# Mutating a minibinder against an Azospirillum TNase-like protein

The target was a TNase-like domain-containing protein from Azospirillum sp. TSO5, or possibly one domain of it.

Target sequence: MPRRCGPQGCATAVSGYPRIIDGDTLEVAGTRVRLHGVDTPEPRQPCVREGIPYDCGRIASAALKRKIGGREVSCRSADGTRDRRGRLVAVCGVVGEDGSLNAWLISQGLAVAYRRFSNDYDALEEEGKAAGIGIWATEFMPPEDWRRLRRQGQR

Starting minibinder: NNLPESNASKEEKKELFEKFEEFMEKMAEIDPEAYKKYKKNKKKIEEFLEKYSDFAQGAVDELEYELEEAGDDEEEKKEVSEHLRRFLKLALQ

Predicted structure:
Amino acid sequence: MPRRCGPQGCATAVSGYPRIIDGDTLEVAGTRVRLHGVDTPEPRQPCVREGIPYDCGRIASAALKRKIGGREVSCRSADGTRDRRGRLVAVCGVVGEDGSLNAWLISQGLAVAYRRFSNDYDALEEEGKAAGIGIWATEFMPPEDWRRLRRQGQR
Amino acid sequence: NNLPESNASKEEKKELFEKFEEFMEKMAEIDPEAYKKYKKNKKKIEEFLEKYSDFAQGAVDELEYELEEAGDDEEEKKEVSEHLRRFLKLALQ
Repeated sequence: MPRRCGPQGCATAVSGYPRIIDGDTLEVAGTRVRLHGVDTPEPRQPCVREGIPYDCGRIASAALKRKIGGREVSCRSADGTRDRRGRLVAVCGVVGEDGSLNAWLISQGLAVAYRRFSNDYDALEEEGKAAGIGIWATEFMPPEDWRRLRRQGQR
Repeated sequence: NNLPESNASKEEKKELFEKFEEFMEKMAEIDPEAYKKYKKNKKKIEEFLEKYSDFAQGAVDELEYELEEAGDDEEEKKEVSEHLRRFLKLALQ
């Protein structure tokens, strides 16, 4: 459920030099930002490539950090709301470059399209699947399913 | 293979090489043949670690975790050996 913001309670855009939290989460100008419409493997979630397990969440966050390369990013809210954790749910891009980090993650096989929230990345995801890029060359549990499994173990 | 290439810093590469060597020393008694293969082919394996450092770091992290979790359990140690052998095979392609 998207959070409502009062007239003075939420920024809808932020820019700055980001701190990478994980593959789909940044901190920009003191604001936690969740990349809209994409879902990266969770911290310590494994993928299996040719029978070799590896931490594919680590790969996603490392790749995002290198893509940004210490440069400024600009993030704009996808729908003007914050999520339950108060994060700005946004489309972000490197200042001065065309394209978004959201789309880039999908194009590199570092994230799955999060269809519950957006259809914008479906075609790009299908291209990555067909090319066997990134996680599409592995066996992996969709991150949403991984989170669901973990929650069932708690309640 | 179609692994994404990555360029770690010189310091990150050195840490990865040392980490993997440390892991391989622990495997010397558990899987002597894998250890011998590593020592014989160390240069080529390090070239793989350097070229695909993000994947390699992730894989070495998992190998270390699995070995620590295995403790004295012989079946779990065999699984670690199997994963290691697959990793070395990929690195030497």

All structures, and every verdict on whether a mutation helped, hurt or left binding alone, were computed rather than measured.

## Round 1

Mutating binder Gln57 to Tyr was predicted to impair binding. The glutamine, in helix 3, had rested against target Arg58. A bulky ring may have fitted poorly in these surroundings, but the mutant could not be placed reliably, and the starting design remained the running best.

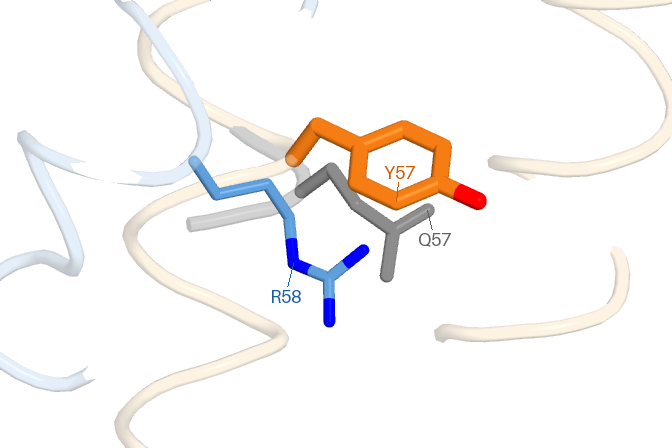
Gln57 to Tyr beside target Arg58, with the old side chain gray, the new one orange and the target blue. Here and below, any dashes link polar atoms that lie close in one sampled model; only those that persist from model to model count as bonds in the text.

## Round 2

Binder Arg86 to Leu left predicted binding about the same and was not kept. From helix 4, the arginine had hydrogen-bonded to the backbone of target Gly51 and lain against Gly51 and Ile52. Leucine preserved the packing without the hydrogen bond, suggesting that nonpolar contact was sufficient here.

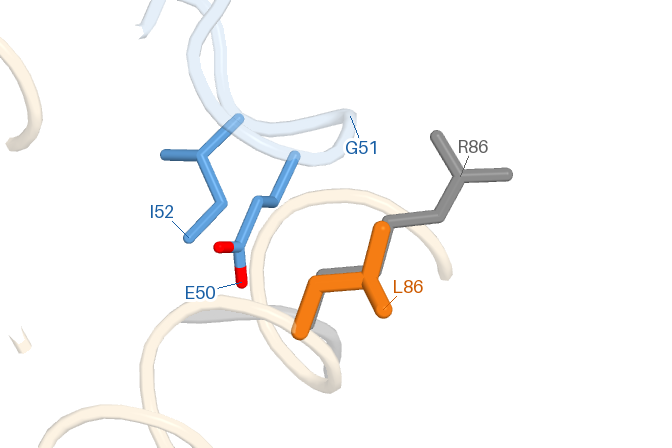
Arg86 to Leu with target Glu50, Gly51 and Ile52.

## Round 3

With binder Glu66 to Asp, the modelled interface deteriorated. This helix 3 residue had only grazed target Pro53, so its contacts did not explain the result. Aspartate keeps the charge but suits helices less well, which may have mattered.

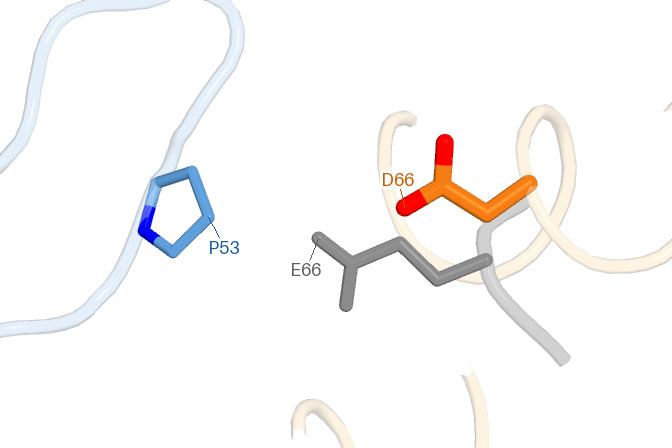
Glu66 to Asp near target Pro53.

## Round 4

Binder Asn2 to Thr and Tyr65 to Ser together were expected to give a much weaker binder. Asn2, in the N-terminal loop, had hydrogen-bonded to the backbone of target Gly132, while Tyr65 in helix 3 had brushed target Arg44. No dependable binding arrangement emerged, and neither mutation could be singled out.

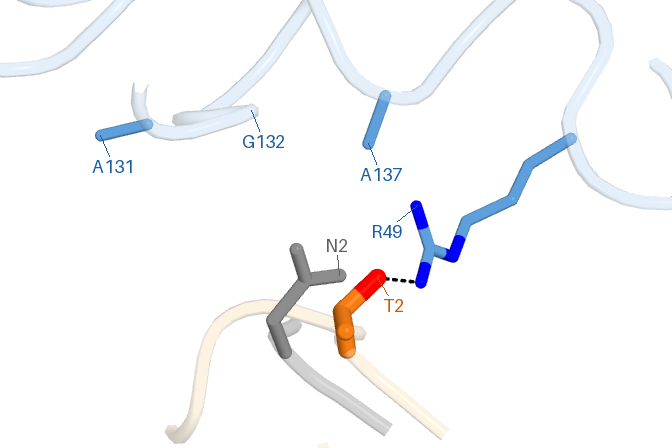
Asn2 to Thr with target Arg49, Ala131, Gly132 and Ala137.

## Round 5

Combining binder Leu3 to Tyr with Arg86 to Asn was predicted to impair binding. Loop residue Leu3 had leaned on target Arg49, and Arg86 had covered target Gly51 and Ile52. Short, polar asparagine may have lacked the packing surface shared by arginine and leucine, though the tyrosine could equally have been responsible.

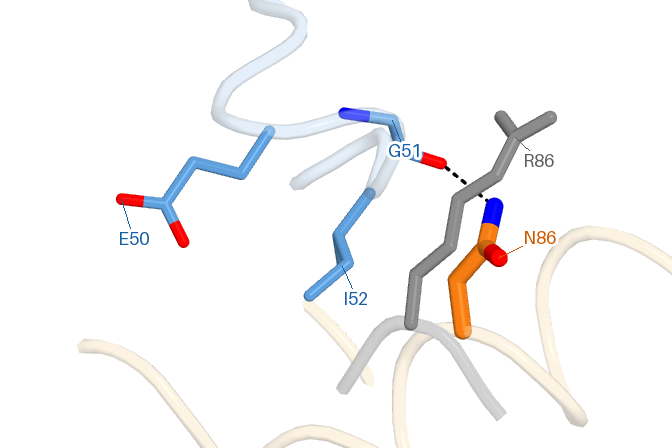
Arg86 to Asn with target Glu50, Gly51 and Ile52.

## Round 6

Binder Leu90 to Gln made the modelled interface deteriorate sharply. The leucine, in helix 4, had sat against Ile52 on a target strand, and without it the binder's placement became uncertain. A polar amide was probably a poor partner for that hydrocarbon side chain. Made alone, this mutation pointed directly to the importance of position 90.

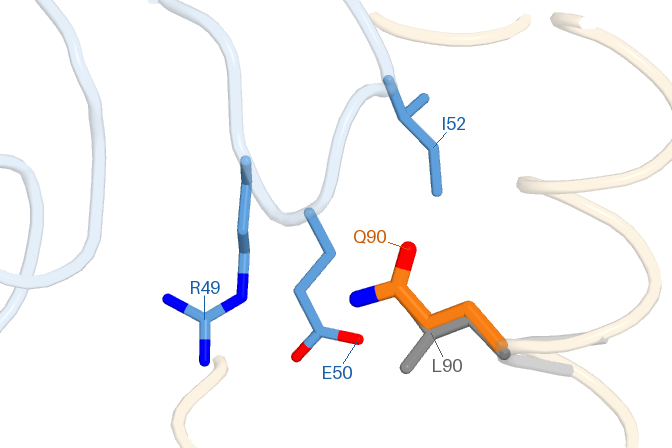
Leu90 to Gln, overlaid on the earlier design's pose, with target Arg49, Glu50 and Ile52.

## Round 7

Binder Ser6 to Trp and Asn7 to Trp were jointly predicted to impair binding severely. Both loop residues had made only glancing contact with target Arg66. Two large indole rings may have crowded the site or distorted the loop, but there was no trustworthy model of the complex to check.

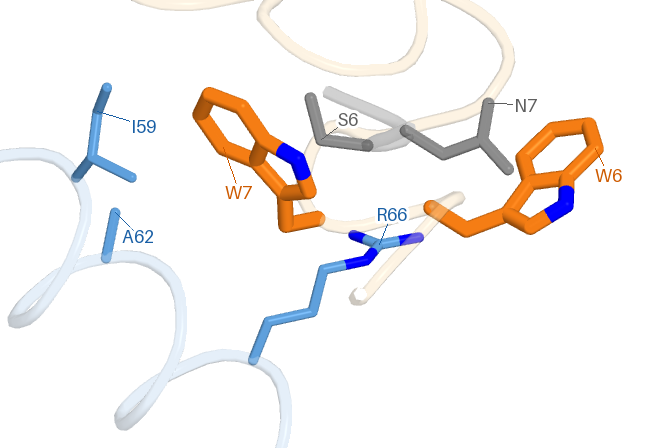
Ser6 to Trp and Asn7 to Trp near target Ile59, Ala62 and Arg66.

## Round 8

A much weaker binder was expected from Asn2 to Leu, Gln57 to Tyr and Gln93 to Tyr. Leucine's side chain could not form a hydrogen bond like that between binder Asn2 and target Gly132, and Tyr57 had already fared poorly alone. The binder's terminal Gln93 had lacked a persistent target contact. The individual effects could not be separated.

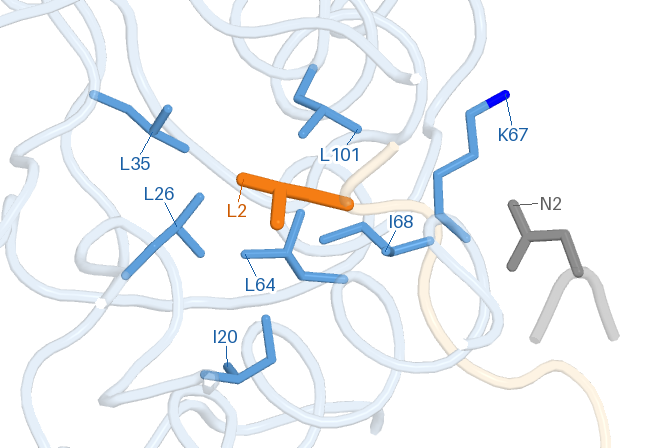
Asn2 to Leu, superimposed on the earlier design's pose, with target residues including Ile20, Leu64, Lys67 and Ile68.

## Round 9

Binder Gln57 to Tyr, Asp61 to Glu and His83 to Ile left the modelled interface about as good as before, and were not kept. Tyr57 retained the contact with target Arg58, and Ile83 in helix 4 took over the histidine's packing against target Pro53. In helix 3, Asp61 had formed a salt bridge with target Arg58, whereas Glu61 lay near the like-charged target Asp55. Tyr57 carried no net penalty in this company, suggesting that its effect depended on its neighbours.

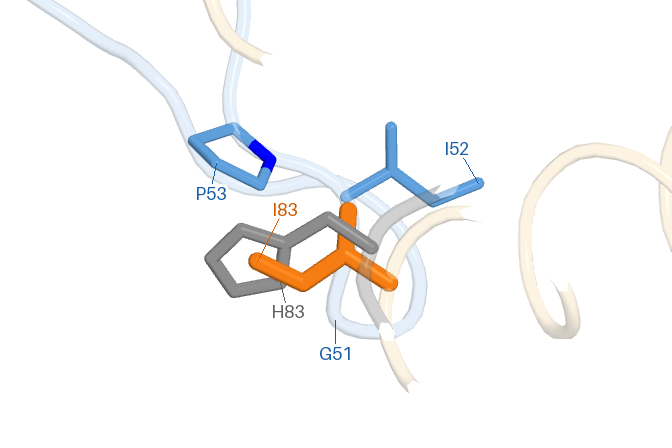
His83 to Ile with target Gly51, Ile52 and Pro53.

## Round 10

The modelled interface deteriorated greatly with binder Asn2 to Leu, Ala59 to Trp and His83 to Gln. Asn2 had bonded to target Gly132, and His83 had rested on target Pro53. Ala59, in helix 3, had lightly touched target Ile52, Pro53 and Tyr54. Tryptophan may have been too large for that space, although it was not tested alone.

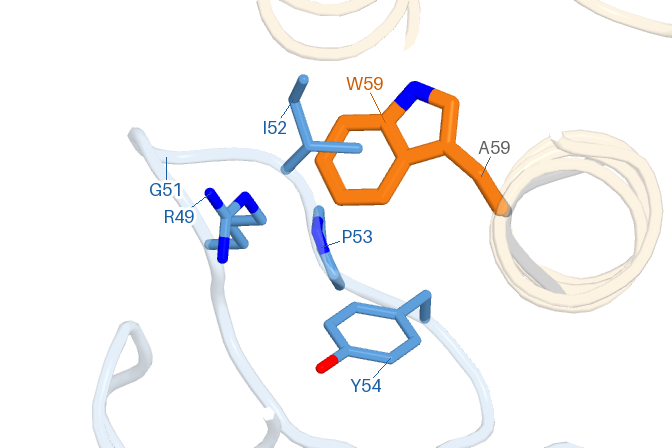
Ala59 to Trp, laid onto the earlier design's pose, with target Arg49, Ile52, Pro53 and Tyr54.

## Round 11

Binder Phe55 to Tyr, Ala59 to Leu and Glu62 to Gly, all in helix 3, were predicted to impair binding heavily. Phe55 had nestled against target Arg49, Tyr54 and Ile59, and Glu62 against target Pro53 and Tyr54. The mutant found no convincing pose. Possible causes included a buried hydroxyl at binder position 55, crowding at 59, and a helix-weakening glycine with no side chain to pack at 62.

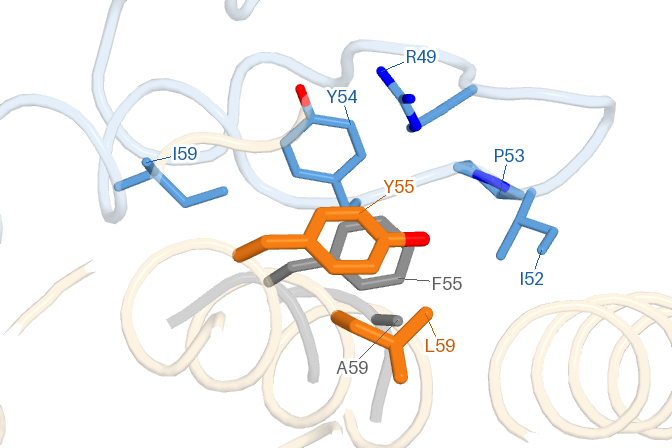
Phe55 to Tyr and Ala59 to Leu with target Arg49, Ile52, Pro53, Tyr54 and Ile59.

## Round 12

Binder Arg86 to Tyr, Phe87 to His and Gln93 to Lys were expected to yield a far weaker binder. Arg86 and Phe87, both in helix 4, had flanked target Ile52, while Gln93 had held no lasting contact. The more polar histidine may have suited isoleucine poorly, echoing round 6, but the cause remained unresolved.

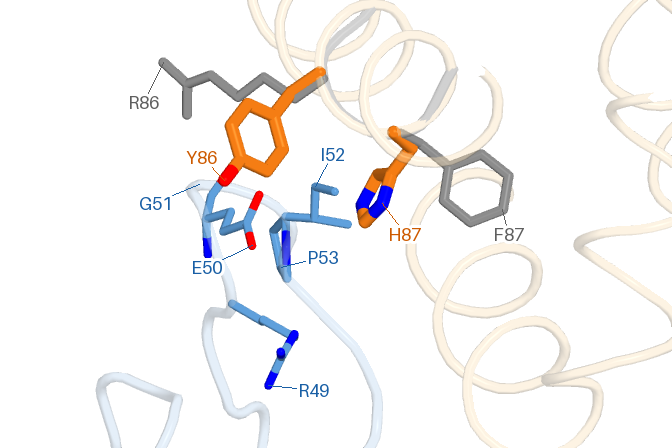
Arg86 to Tyr and Phe87 to His, overlaid on the earlier design's pose, with target Arg49 through Pro53.

## Round 13

Binder Asn2 to Lys and Glu62 to Tyr were predicted to improve binding greatly, and this design became the running best. Glu62 had touched target Pro53 and Tyr54 while holding a negative charge near target Asp55. Tyrosine removed that charge and spread across target Pro46, Pro53, Tyr54 and Asp55. Aromatic rings pack well on proline, so this plausibly contributed, though the mutations were not tested separately.

Binder position 2 exchanged its bond to target Gly132 for a backbone hydrogen bond to target Arg49, and binder Asn1 gained one too. Binder Tyr65 settled against target Arg44, while Gln57 lost its packing on target Arg58.

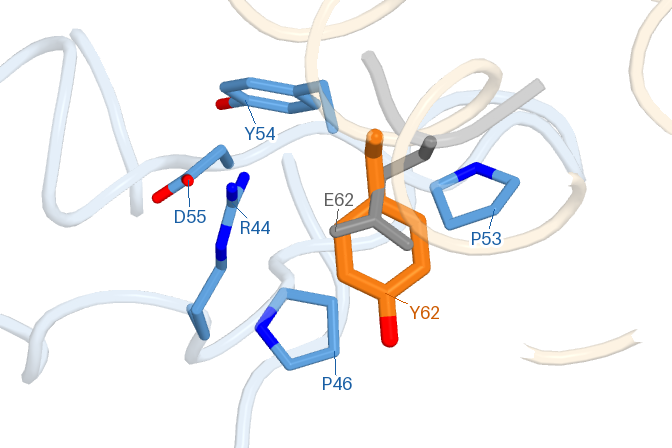
Glu62 to Tyr with target Arg44, Pro46, Pro53, Tyr54 and Asp55.

## Round 14

With binder Asp54 to Leu added, the modelled interface improved, giving a new running best. The aspartate, in helix 3, had formed a salt bridge with target Arg66. Leucine instead lay against Ile59, Ala62, Ala63 and Arg66 on a target helix. Covering this largely nonpolar patch was probably worth more than the charge pair, since salt bridges must compete with water. Binder Asn7 also gained a backbone hydrogen bond to target Arg66, while Lys2 lost its bond to target Arg49.

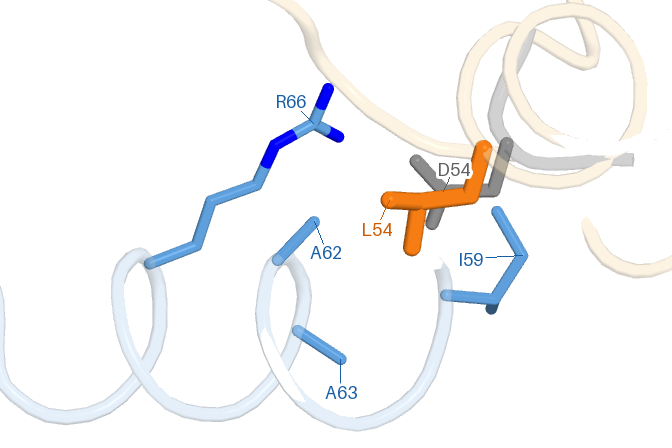
Asp54 to Leu with target Ile59, Ala62, Ala63 and Arg66.

## Round 15

Binder Lys2 to Asn, Gln57 to Tyr and Asp61 to Leu were expected to give a stronger binder, and all were carried forward. Lys2 had scarcely reached target Arg49; the restored asparagine hydrogen-bonded to it, although binder Asn1 lost its bond. Gln57 had skimmed target Ile59, Ala62 and Arg66, whereas Tyr57 sat against Ala62. Leu61 replaced the salt bridge to target Arg58 with packing, which arginine's hydrocarbon stem allows.

Tyr57, unfavorable in round 1, now had leucines one helical turn away on either side. They may have formed a continuous nonpolar face, but no single mutation could be credited.

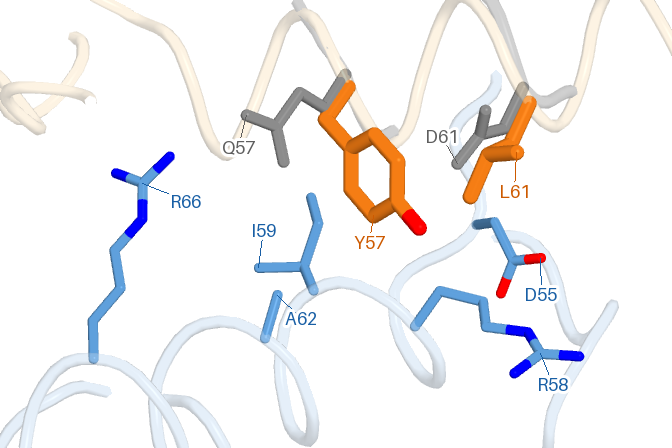
Asp61 to Leu and Gln57 to Tyr with target Asp55, Arg58, Ile59, Ala62 and Arg66.

## Round 16

Binder Leu3 to Trp, Tyr62 to Asn and Arg86 to Tyr were predicted to impair binding drastically, and were discarded. Leu3 had contacted target Arg49, Tyr62 the patch around target Pro53, and Arg86 target Gly51 and Ile52. Losing the broad ring at 62 was a plausible cause, but added bulk at 3 or 86 could also have unsettled the pose.

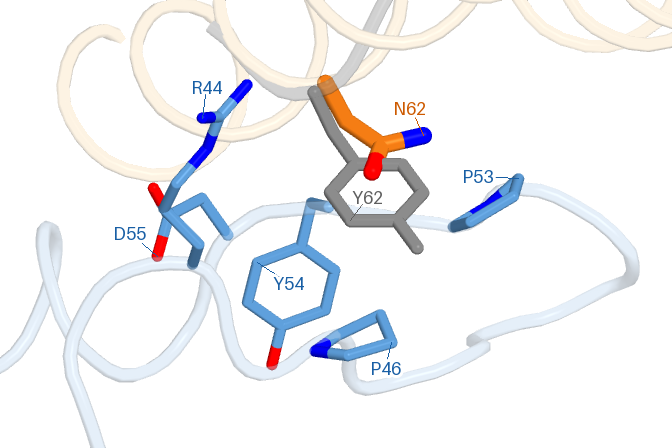
Tyr62 to Asn with target Arg44, Pro46, Pro53, Tyr54 and Asp55.

## The final design

The best design came from round 15: NNLPESNASKEEKKELFEKFEEFMEKMAEIDPEAYKKYKKNKKKIEEFLEKYSLFAYGAVLYLEYELEEAGDDEEEKKEVSEHLRRFLKLALQ

It differed from the start by Asp54 to Leu, Gln57 to Tyr, Asp61 to Leu and Glu62 to Tyr. It was expected to be a much stronger binder, and its interface was modelled with confidence.

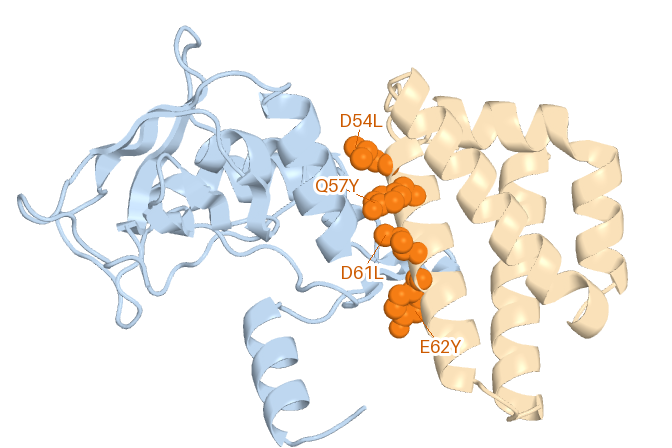
The final complex, with the target pale blue, the binder pale orange and side chains differing from the start as orange spheres.

## What this target wants from a binder

The predictions favored a nonpolar and aromatic face on binder helix 3. Leu54 covered target Ala62, Ala63 and Arg66, Tyr57 met target Ala62, and Leu61 rested on target Arg58. Binder Phe55 engaged target Arg49, Ile52 and Tyr54, Tyr62 spanned the patch around target Pro46 and Pro53, and Tyr65 met target Arg44.

On helix 4, they favored hydrophobic Leu90 against target Ile52, with arginine or leucine at 86 beside it and His83 on target Pro53. Polar contacts completed the model: binder Asn2 bonded to target Arg49, next to the packing Leu3; Asn7, Glu12 and Ser53 engaged target Arg66; and the backbone of binder Gly58 bonded to that of target Asp55.

The predictions argued most directly against glutamine at binder position 90, aspartate at 66, and Tyr57 without supporting changes. More tentatively, since the evidence came from combined mutations, they discouraged bulky rings at 3, 6 and 7, anything larger than alanine at 59, more polar rings at 55 and 87, and small or acidic residues at 62.